Fitting a helical minibinder to an HdeA/HdeB family protein

A surface that mixes oily and charged side chains poses a chemical problem: a binder must cover the nonpolar groups without stripping water from polar groups that it cannot pair. The helical site considered here, on an HdeA/HdeB family protein from Rivihabitans pingtungensis, was such a surface. All structures and effects described below were predicted by computation, and none was verified by measurement.

The target sequence was: MNVRLCAPLLAALSLSPLALADTPAQRCQDLLESGMRMAGWEQHCQFNAGVAPALRAAYMQAGCPGIIKDDTVDRTVRQLDAELNGQIQRAGSEAAFCTAVRPAYEDIVGAMPRGR

The starting minibinder, of 93 residues, was: DEKAREMIAYLRDSHARMVRIADALEASGGRGLDLDEARRQYQAVRGYLARKIGFFGDLVEDPELKAALRRESRALRTALARVADLLERYRRQ

Predicted starting complex, target first:
């Protein structure tokens, strides 16, 4: 077994490892939260590696629109907006926040599955 | 596509609300308005555009609905920029 090949795939699955081990609803919520968080980072920081689109594809492939109710989506939007606004405030500016999270974003990009 | 129509409706309502806020700010010079409430509404609309539209918007398959979503998003971004500029202008007063 090639450890280098397995490690990137396992790290990419770490974006939603508990969802894969738990109920479909928990997996879908993790994909929603991760996807919306990345959409926010990509929009606010102009990151463009396609993490949110990839998580959206996984969300669709898992059948999540039939599992996650609209009220839950709207609540998640509000929760993640509050999270981001607090993070920007603690960093002192949007630019400072984006600088601080870029390494984590790049780690996520490096861990994304590339194969089908 | 029911979710796409809901998102478009929110964008249209938010666009109208941001235009009304911007118009009121210009007309009053920022006086007699609750600037903190205007900023809160601006931030909520901006967050919705970034997260919900940013995450789900490309899933809209119907060409007409996709075009409408993109058009309303563009209009809303323009109105948001106007509100942001006006809020900054009057914060210093």
């Amino acid at each position: 077994m090639n450890v280098r090949l397995c490690a990137p795939l396992l790290a990419a699955l770490s974006l939603s490892p508990l969802a894969l081990a738990d109920t479909p609803a928990q997996r879908c919520q993790d994909l929603l939260e991760s996807g919306m968080r990345m959409a926010g980072w990509e929009q606010h920081c102009q990151f463009n590696a396609g993490v949110a689109p990839a998580l959206r594809a996984a969300y669709m492939q898992a059948g999540c629109p039939g599992i996650i109710k609209d009220d839950t989506v709207d609540r998640t939007v509000r929760q993640l907006d509050a999270e981001l606004n607090g993070q920007i405030q603690r960093a002192g500016s949007e630019a400072a926040f984006c600088t601080a999270v870029r390494p984590a974003y790049e780690d996520i990009v490096g861990a994304m599955p590339r194969g089908r | 596509d029911e979710k796409a129509r809901e998102m478009i409706a929110y964008l249209r309502d938010s666009h109208a609300r941001m235009v009304r806020i911007a118009d009121a700010l210009e007309a009053s010079g920022g006086r007699g308005l609750d600037l903190d409430e205007a900023r809160r509404q601006y931030q909520a609309v901006r967050g919705y555009l970034a997260r919900k539209i940013g995450f789900f918007g490309d899933l809209v398959e119907d060409p007409e609905l996709k075009a409408a979503l993109r058009r309303e998003s563009r209009a809303l971004r323009t109105a948001l920029a106007r509100v942001a500029d006006l809020l900054e202008r009057y914060r210093r007063q």

Each step mutated the parent sequence, meaning the best design up to that point, and only an improved variant replaced it.

Step 1 introduced p.Gln43Leu in helix 2 of the binder. The starting design could not be placed reliably on the target, so its Gln43 had no assignable partners. Seemingly, the variant's predicted affinity was about the same as that of the parent sequence. The leucine left the placement just as uncertain and was not kept.

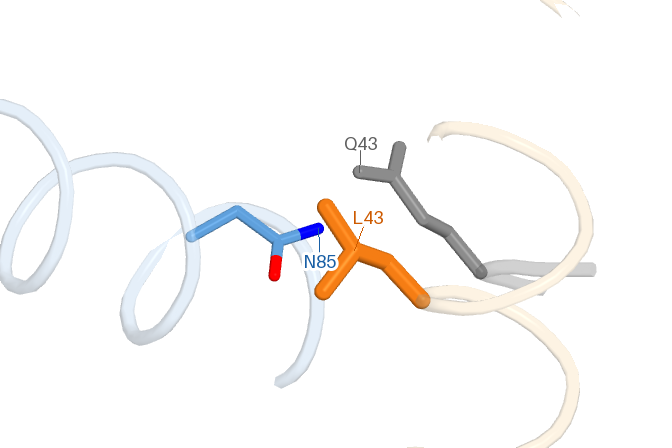
Binder mutation p.Gln43Leu is shown near target Asn85, with the old side chain in gray, the new one in orange and the target in blue. Dashes in these pictures mark polar contacts in a single prediction; the description keeps to bonds found in a majority of the models.

Step 2 made p.Gly47Ala in the same helix, where the glycine likewise had no defined contacts. Predicted binding improved over the parent sequence. The binder now took up a credible position, with Ala47 resting against target Asp81. Alanine favors a helix more than glycine does and adds a methyl group for packing, and either property may have helped. The mutation was carried forward.

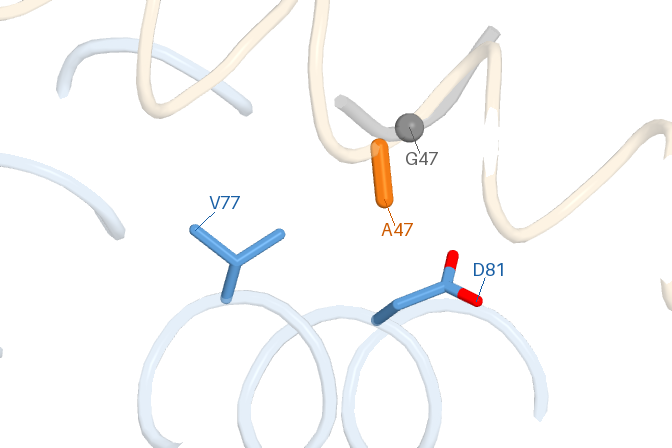
Binder mutation p.Gly47Ala is shown with target Val77 and Asp81.

Step 3, p.Arg46Phe, replaced a helix 2 arginine that hydrogen-bonded to target Asn85. In short, the prediction was for worse binding. The variant no longer had a dependable placement, perhaps because a phenyl ring could not supply a polar link on which this early interface relied. Arg46 was retained.

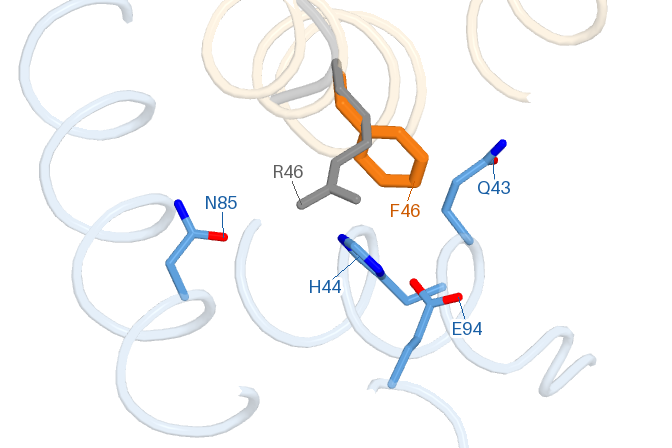
Binder mutation p.Arg46Phe is shown with target Gln43, His44, Asn85 and Glu94.

Step 4 combined p.Lys52Phe + p.Gly54Met in helix 2. Lys52 had lain against target Val73 and formed a salt bridge with target Asp74, while Gly54 had grazed target Ala39 and Arg56. Here the pair lowered predicted binding greatly. No reliable complex remained, and both mutations were discarded. Loss of the charge pair and crowding at the former glycine were both plausible causes, but their effects could not be separated.

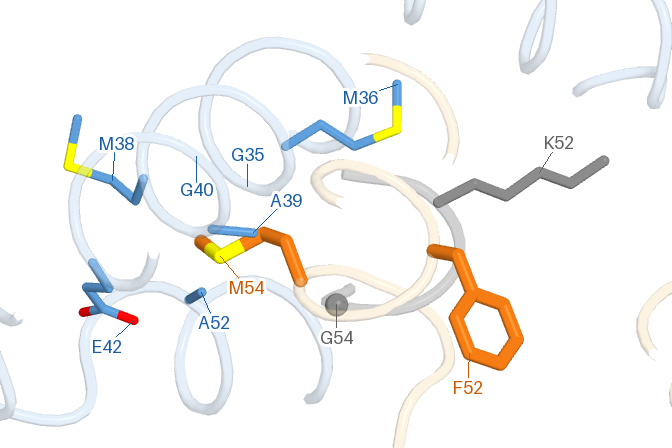
The p.Lys52Phe + p.Gly54Met variant is laid onto the pose of the parent sequence, with target residues including Gly35, Met36, Ala39 and Ala52.

Step 5 introduced p.Arg51His in helix 2. The arginine had contacted target Met36, Gly40 and Leu80, hydrogen-bonding to the backbones of Met36 and Leu80. Against the parent sequence, the variant's modelled binding was far stronger. His51 kept the bond to the target Met36 backbone and the packing against Met36 and Leu80. It gained no partner, so contacts alone did not explain the result, although a compact, largely neutral ring may be easier to bury between nonpolar residues than a long, charged side chain. His51 was carried forward.

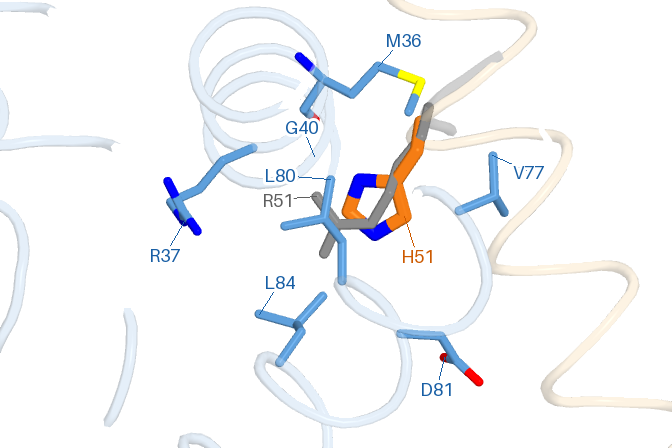
Binder mutation p.Arg51His is shown with target residues including Met36, Gly40 and Leu80.

Step 6 made p.Arg46Phe + p.Ala50Ser in helix 2. Arg46 now leaned on target His44, and Ala50 lightly brushed target Ala39, Gly40, Gln43 and His44. Predicted binding held roughly steady. Phe46 preserved the contact with target His44, and Ser50 settled against target Gln43. Phenylalanine may have been tolerated this time because His51 had secured the interface, or because the serine offset a loss. Neither mutation was kept.

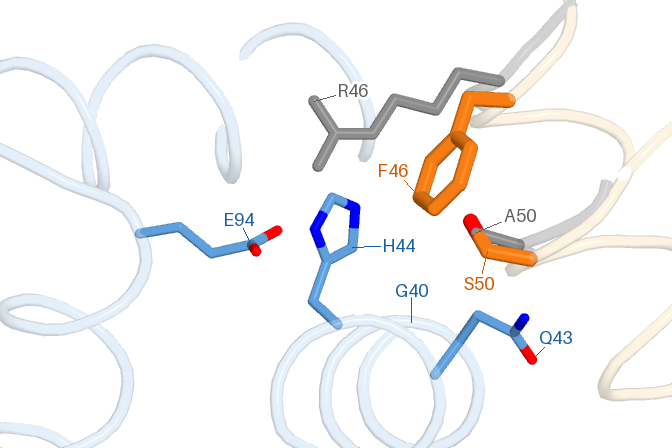
Binder mutations p.Arg46Phe + p.Ala50Ser are shown with target Gly40, Gln43, His44 and Glu94.

Step 7 returned to p.Gln43Leu, with the binder's glutamine now in glancing contact with target Asp81 and Asn85. The variant's computed affinity appeared lower than that of the parent sequence. Leu43 only skimmed target Asp81 and no longer reached Asn85. An amide probably suited these polar neighbors better, a preference that could have been hidden in step 1, when the binder had no settled position. The glutamine stayed.

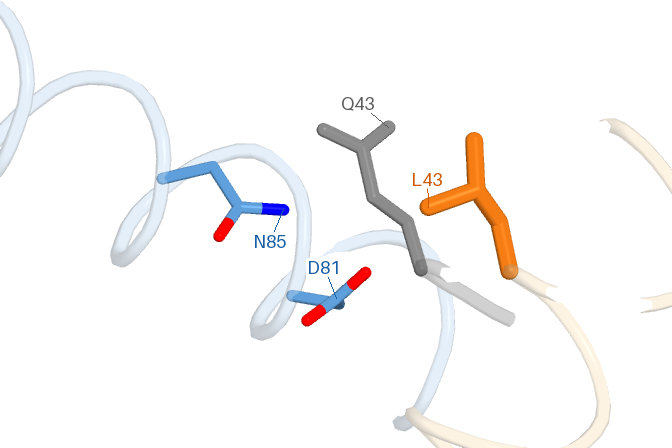
Binder mutation p.Gln43Leu is shown with target Asp81 and Asn85.

Step 8, p.Tyr48Lys, changed a helix 2 tyrosine that made only marginal contact with target Val77. Predicted binding deteriorated. Lys48 scarcely reached target Asp74 and Val77 and formed no salt bridge. Elsewhere, binder Arg46 paired with target Asp81 and binder Glu6 no longer lay close to target Asp70, but binder Phe56 lost its packing against target Val73. The tyrosine may therefore have supported nearby nonpolar packing that was worth more than the electrostatic gains, and it was retained.

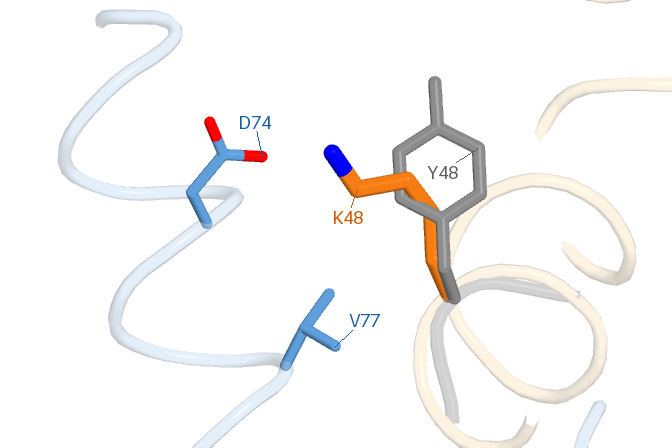
Binder mutation p.Tyr48Lys is shown with target Asp74 and Val77.

Step 9 introduced p.Phe55Tyr in helix 2. The phenylalanine sat among target Leu32, Gly35, Met36, Leu55, Arg56 and Tyr59, and its backbone hydrogen-bonded to that arginine. In brief, far worse binding was predicted. Tyr55 added hydrogen bonds to the target backbone at Leu31, Leu55 and Arg56 and touched target Ala52, but it lost target Tyr59, while binder Phe56 lost target Val73. The new bonds presumably did not repay the cost of burying a hydroxyl and disturbing a snug pocket. Phe55 stayed.

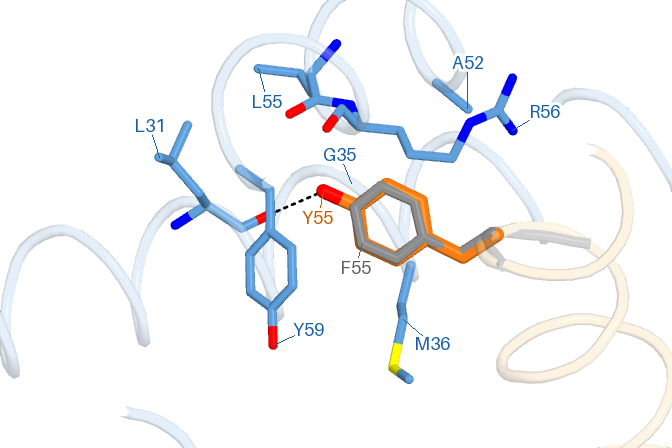
Binder mutation p.Phe55Tyr is shown with target Leu31, Gly35, Met36, Ala52, Leu55, Arg56 and Tyr59.

Step 10 combined p.Asp58Pro + p.Leu59Met toward the end of helix 2. Asp58 had formed a salt bridge with target Arg56, and Leu59 had rested on target Arg56 and Met60. Here the pair raised predicted binding. Pro58 lay against target Arg56, and Met59 kept the leucine's partners. New hydrogen bonds joined the binder's Gly54 backbone to target Arg56 and binder Gln43 to target Asn85. A reshaped helix end may have seated the binder better, although this step alone could credit neither mutation. Both were carried forward.

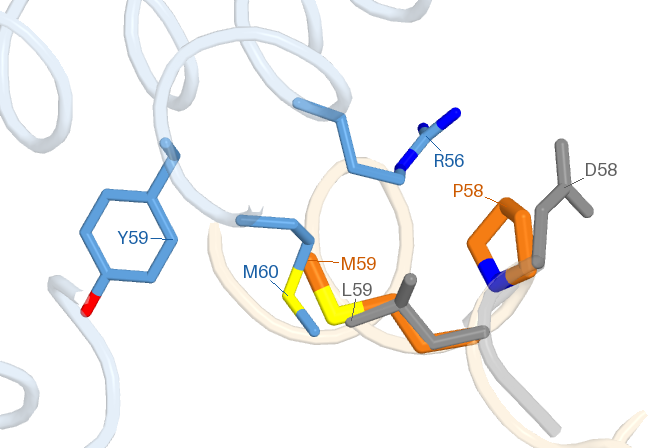
Binder mutations p.Asp58Pro + p.Leu59Met are shown with target Arg56, Tyr59 and Met60.

Step 11, p.Lys3Leu, altered a helix 1 lysine that formed a salt bridge with target Asp70. Relative to the parent sequence, modelled binding was weaker. Leu3 found no lasting partner, binder Gln43 and Arg46 lost their hydrogen bonds to target Asn85, and binder Glu6 approached the like-charged target Asp74. New links from binder Arg46 to target Glu94 and from binder His51 to target Asp81 evidently did not compensate. Removing a positive charge beside this acidic patch may have shifted the binder, and Lys3 was retained.

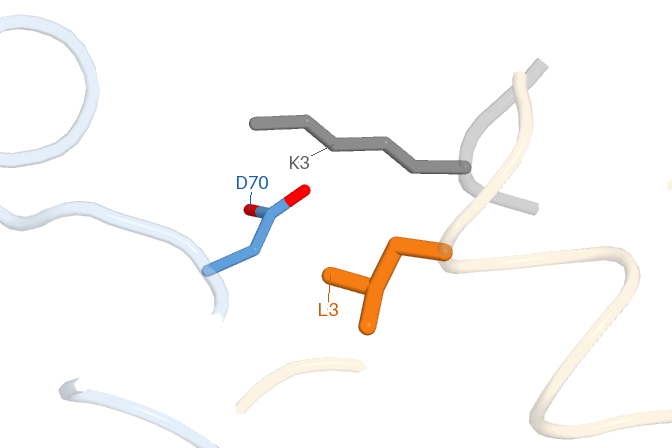
Binder mutation p.Lys3Leu is shown with target Asp70.

Step 12 made the reversion p.Pro58Asp, removing the binder proline that lay against target Arg56 while leaving binder Met59 in place. The variant's predicted affinity was seemingly lower than that of the parent sequence. Asp58 merely brushed target Arg56, without restoring the salt bridge. Both hydrogen bonds gained in step 10 disappeared, as did the contact of binder Phe56 with target Val73. The proline thus contributed in its own right, probably by constraining the backbone, and it stayed.

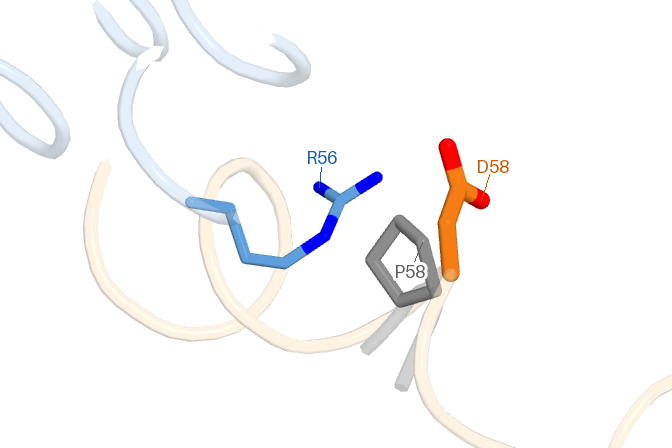
Binder mutation p.Pro58Asp is shown with target Arg56.

Step 13, p.Ala47Gly, removed the binder methyl group that rested on target Asp81. Computed binding deteriorated against the parent sequence. Gly47 made only faint contact with target Val77 and Asp81. Binder His51 gained packing against target Asp81 and Leu84 but lost its bond to the target Met36 backbone. The binder's Ala50 backbone bonded to target Gln43, while binder Gln43 lost its bond to target Asn85. In agreement with step 2, alanine appeared to hold the helix in position, and it was retained.

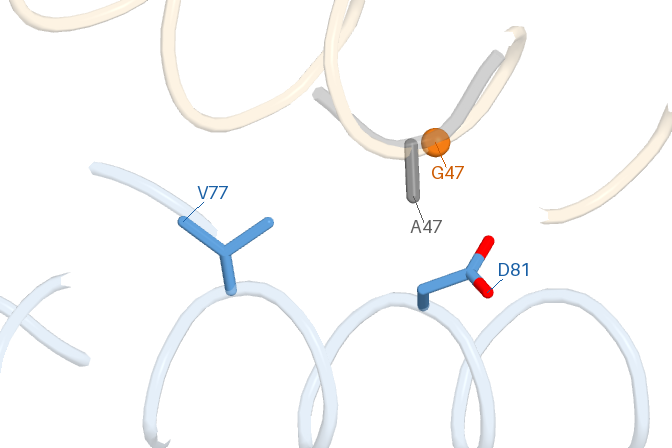
Binder mutation p.Ala47Gly is shown with target Val77 and Asp81.

Step 14 repeated p.Phe55Tyr in a binder that now carried Pro58 and Met59. The phenylalanine occupied the same pocket as in step 9. The prediction, in short, was far worse binding. The tyrosine again bonded to the target backbone and again lost contact with target Tyr59. This time binder Phe56 lost no packing, which suggested that the penalty arose within the pocket itself. Phe55 remained.

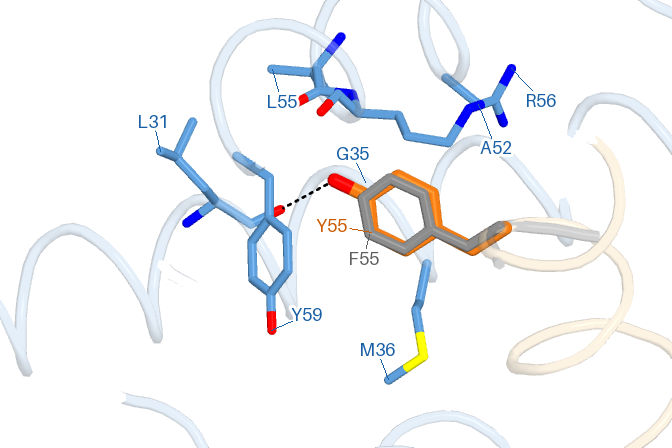
Binder mutation p.Phe55Tyr is shown among target residues including Leu31, Met36, Leu55, Arg56 and Tyr59.

Step 15 introduced p.Glu6Lys in helix 1, where the glutamate lay close to target Asp70. Here the charge reversal raised predicted binding. Lys6 had no persistent target contact, but binder Lys52 gained a salt bridge to target Asp70 as binder Lys3 lost its own, and binder Met59 reached target Tyr59. Relief of repulsion was the likely cause. Taken with step 11, this suggested that the local charge of helix 1 mattered more than any one ion pair. Lys6 was carried forward.

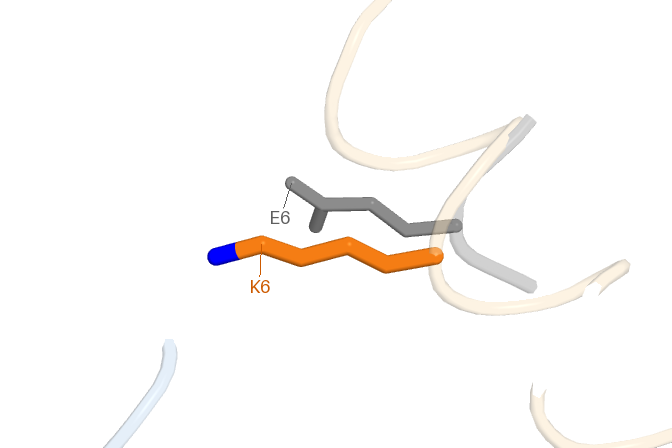
Binder mutation p.Glu6Lys is shown with no target residue near enough to be drawn.

Step 16 made p.Ala84Arg in helix 3, where the alanine had no stable contact with the target. Compared with the parent sequence, expected binding was about equivalent. The arginine also found no partner, presumably because it lay outside the interface, and it was not kept.

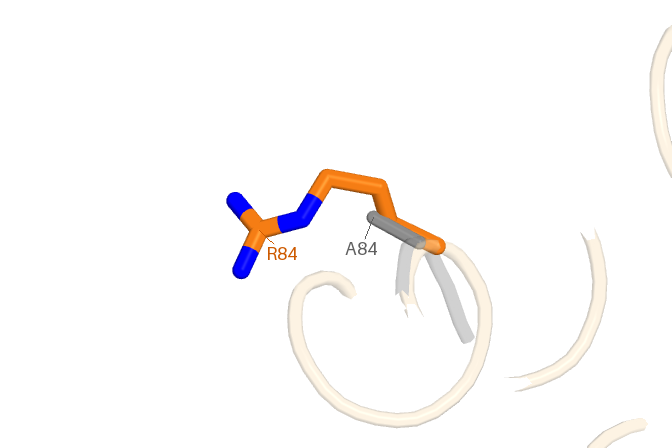
Binder mutation p.Ala84Arg is shown with no target residue within drawing range.

The best design was therefore that of step 15, carrying p.Glu6Lys + p.Gly47Ala + p.Arg51His + p.Asp58Pro + p.Leu59Met. It had a confidently modelled interface and was predicted to bind far better than the starting design.

Its sequence was: DEKARKMIAYLRDSHARMVRIADALEASGGRGLDLDEARRQYQAVRAYLAHKIGFFGPMVEDPELKAALRRESRALRTALARVADLLERYRRQ

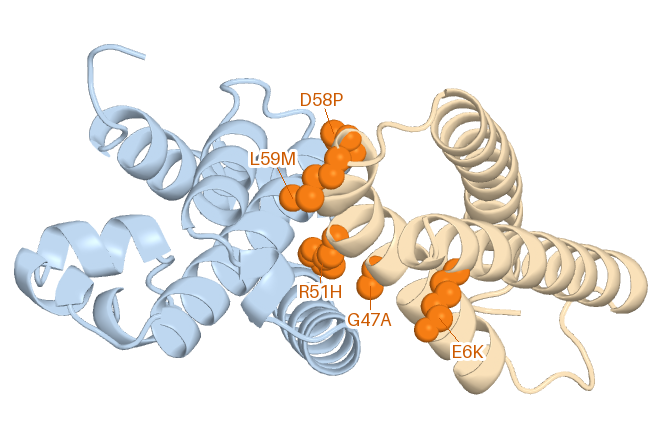
The whole final complex is shown with the target in pale blue, the binder in pale orange and the side chains that differ from the start as orange spheres.

For this target, the predictions favored an interface carried by binder helix 2. Its nonpolar center called for phenylalanine at position 55, in the pocket around target Met36, Leu55 and Tyr59, with binder Phe56 and Met59 covering the adjoining surface. Histidine was preferred to arginine at position 51, between target Met36 and Leu80, and alanine to glycine at position 47. Target Arg56 was better met by binder Pro58 and the backbone of Gly54 than by an aspartate. At the polar margins, the favored design offered Gln43 and Arg46 to target Asn85, offered Lys52 to target Asp70 and Asp74, and carried lysines at positions 3 and 6. The predictions argued most strongly against tyrosine at binder position 55 and against bulky nonpolar residues at 52 and 54 together, and they also disfavored leucine at 3 or 43, an acid at 6, and lysine in place of Tyr48.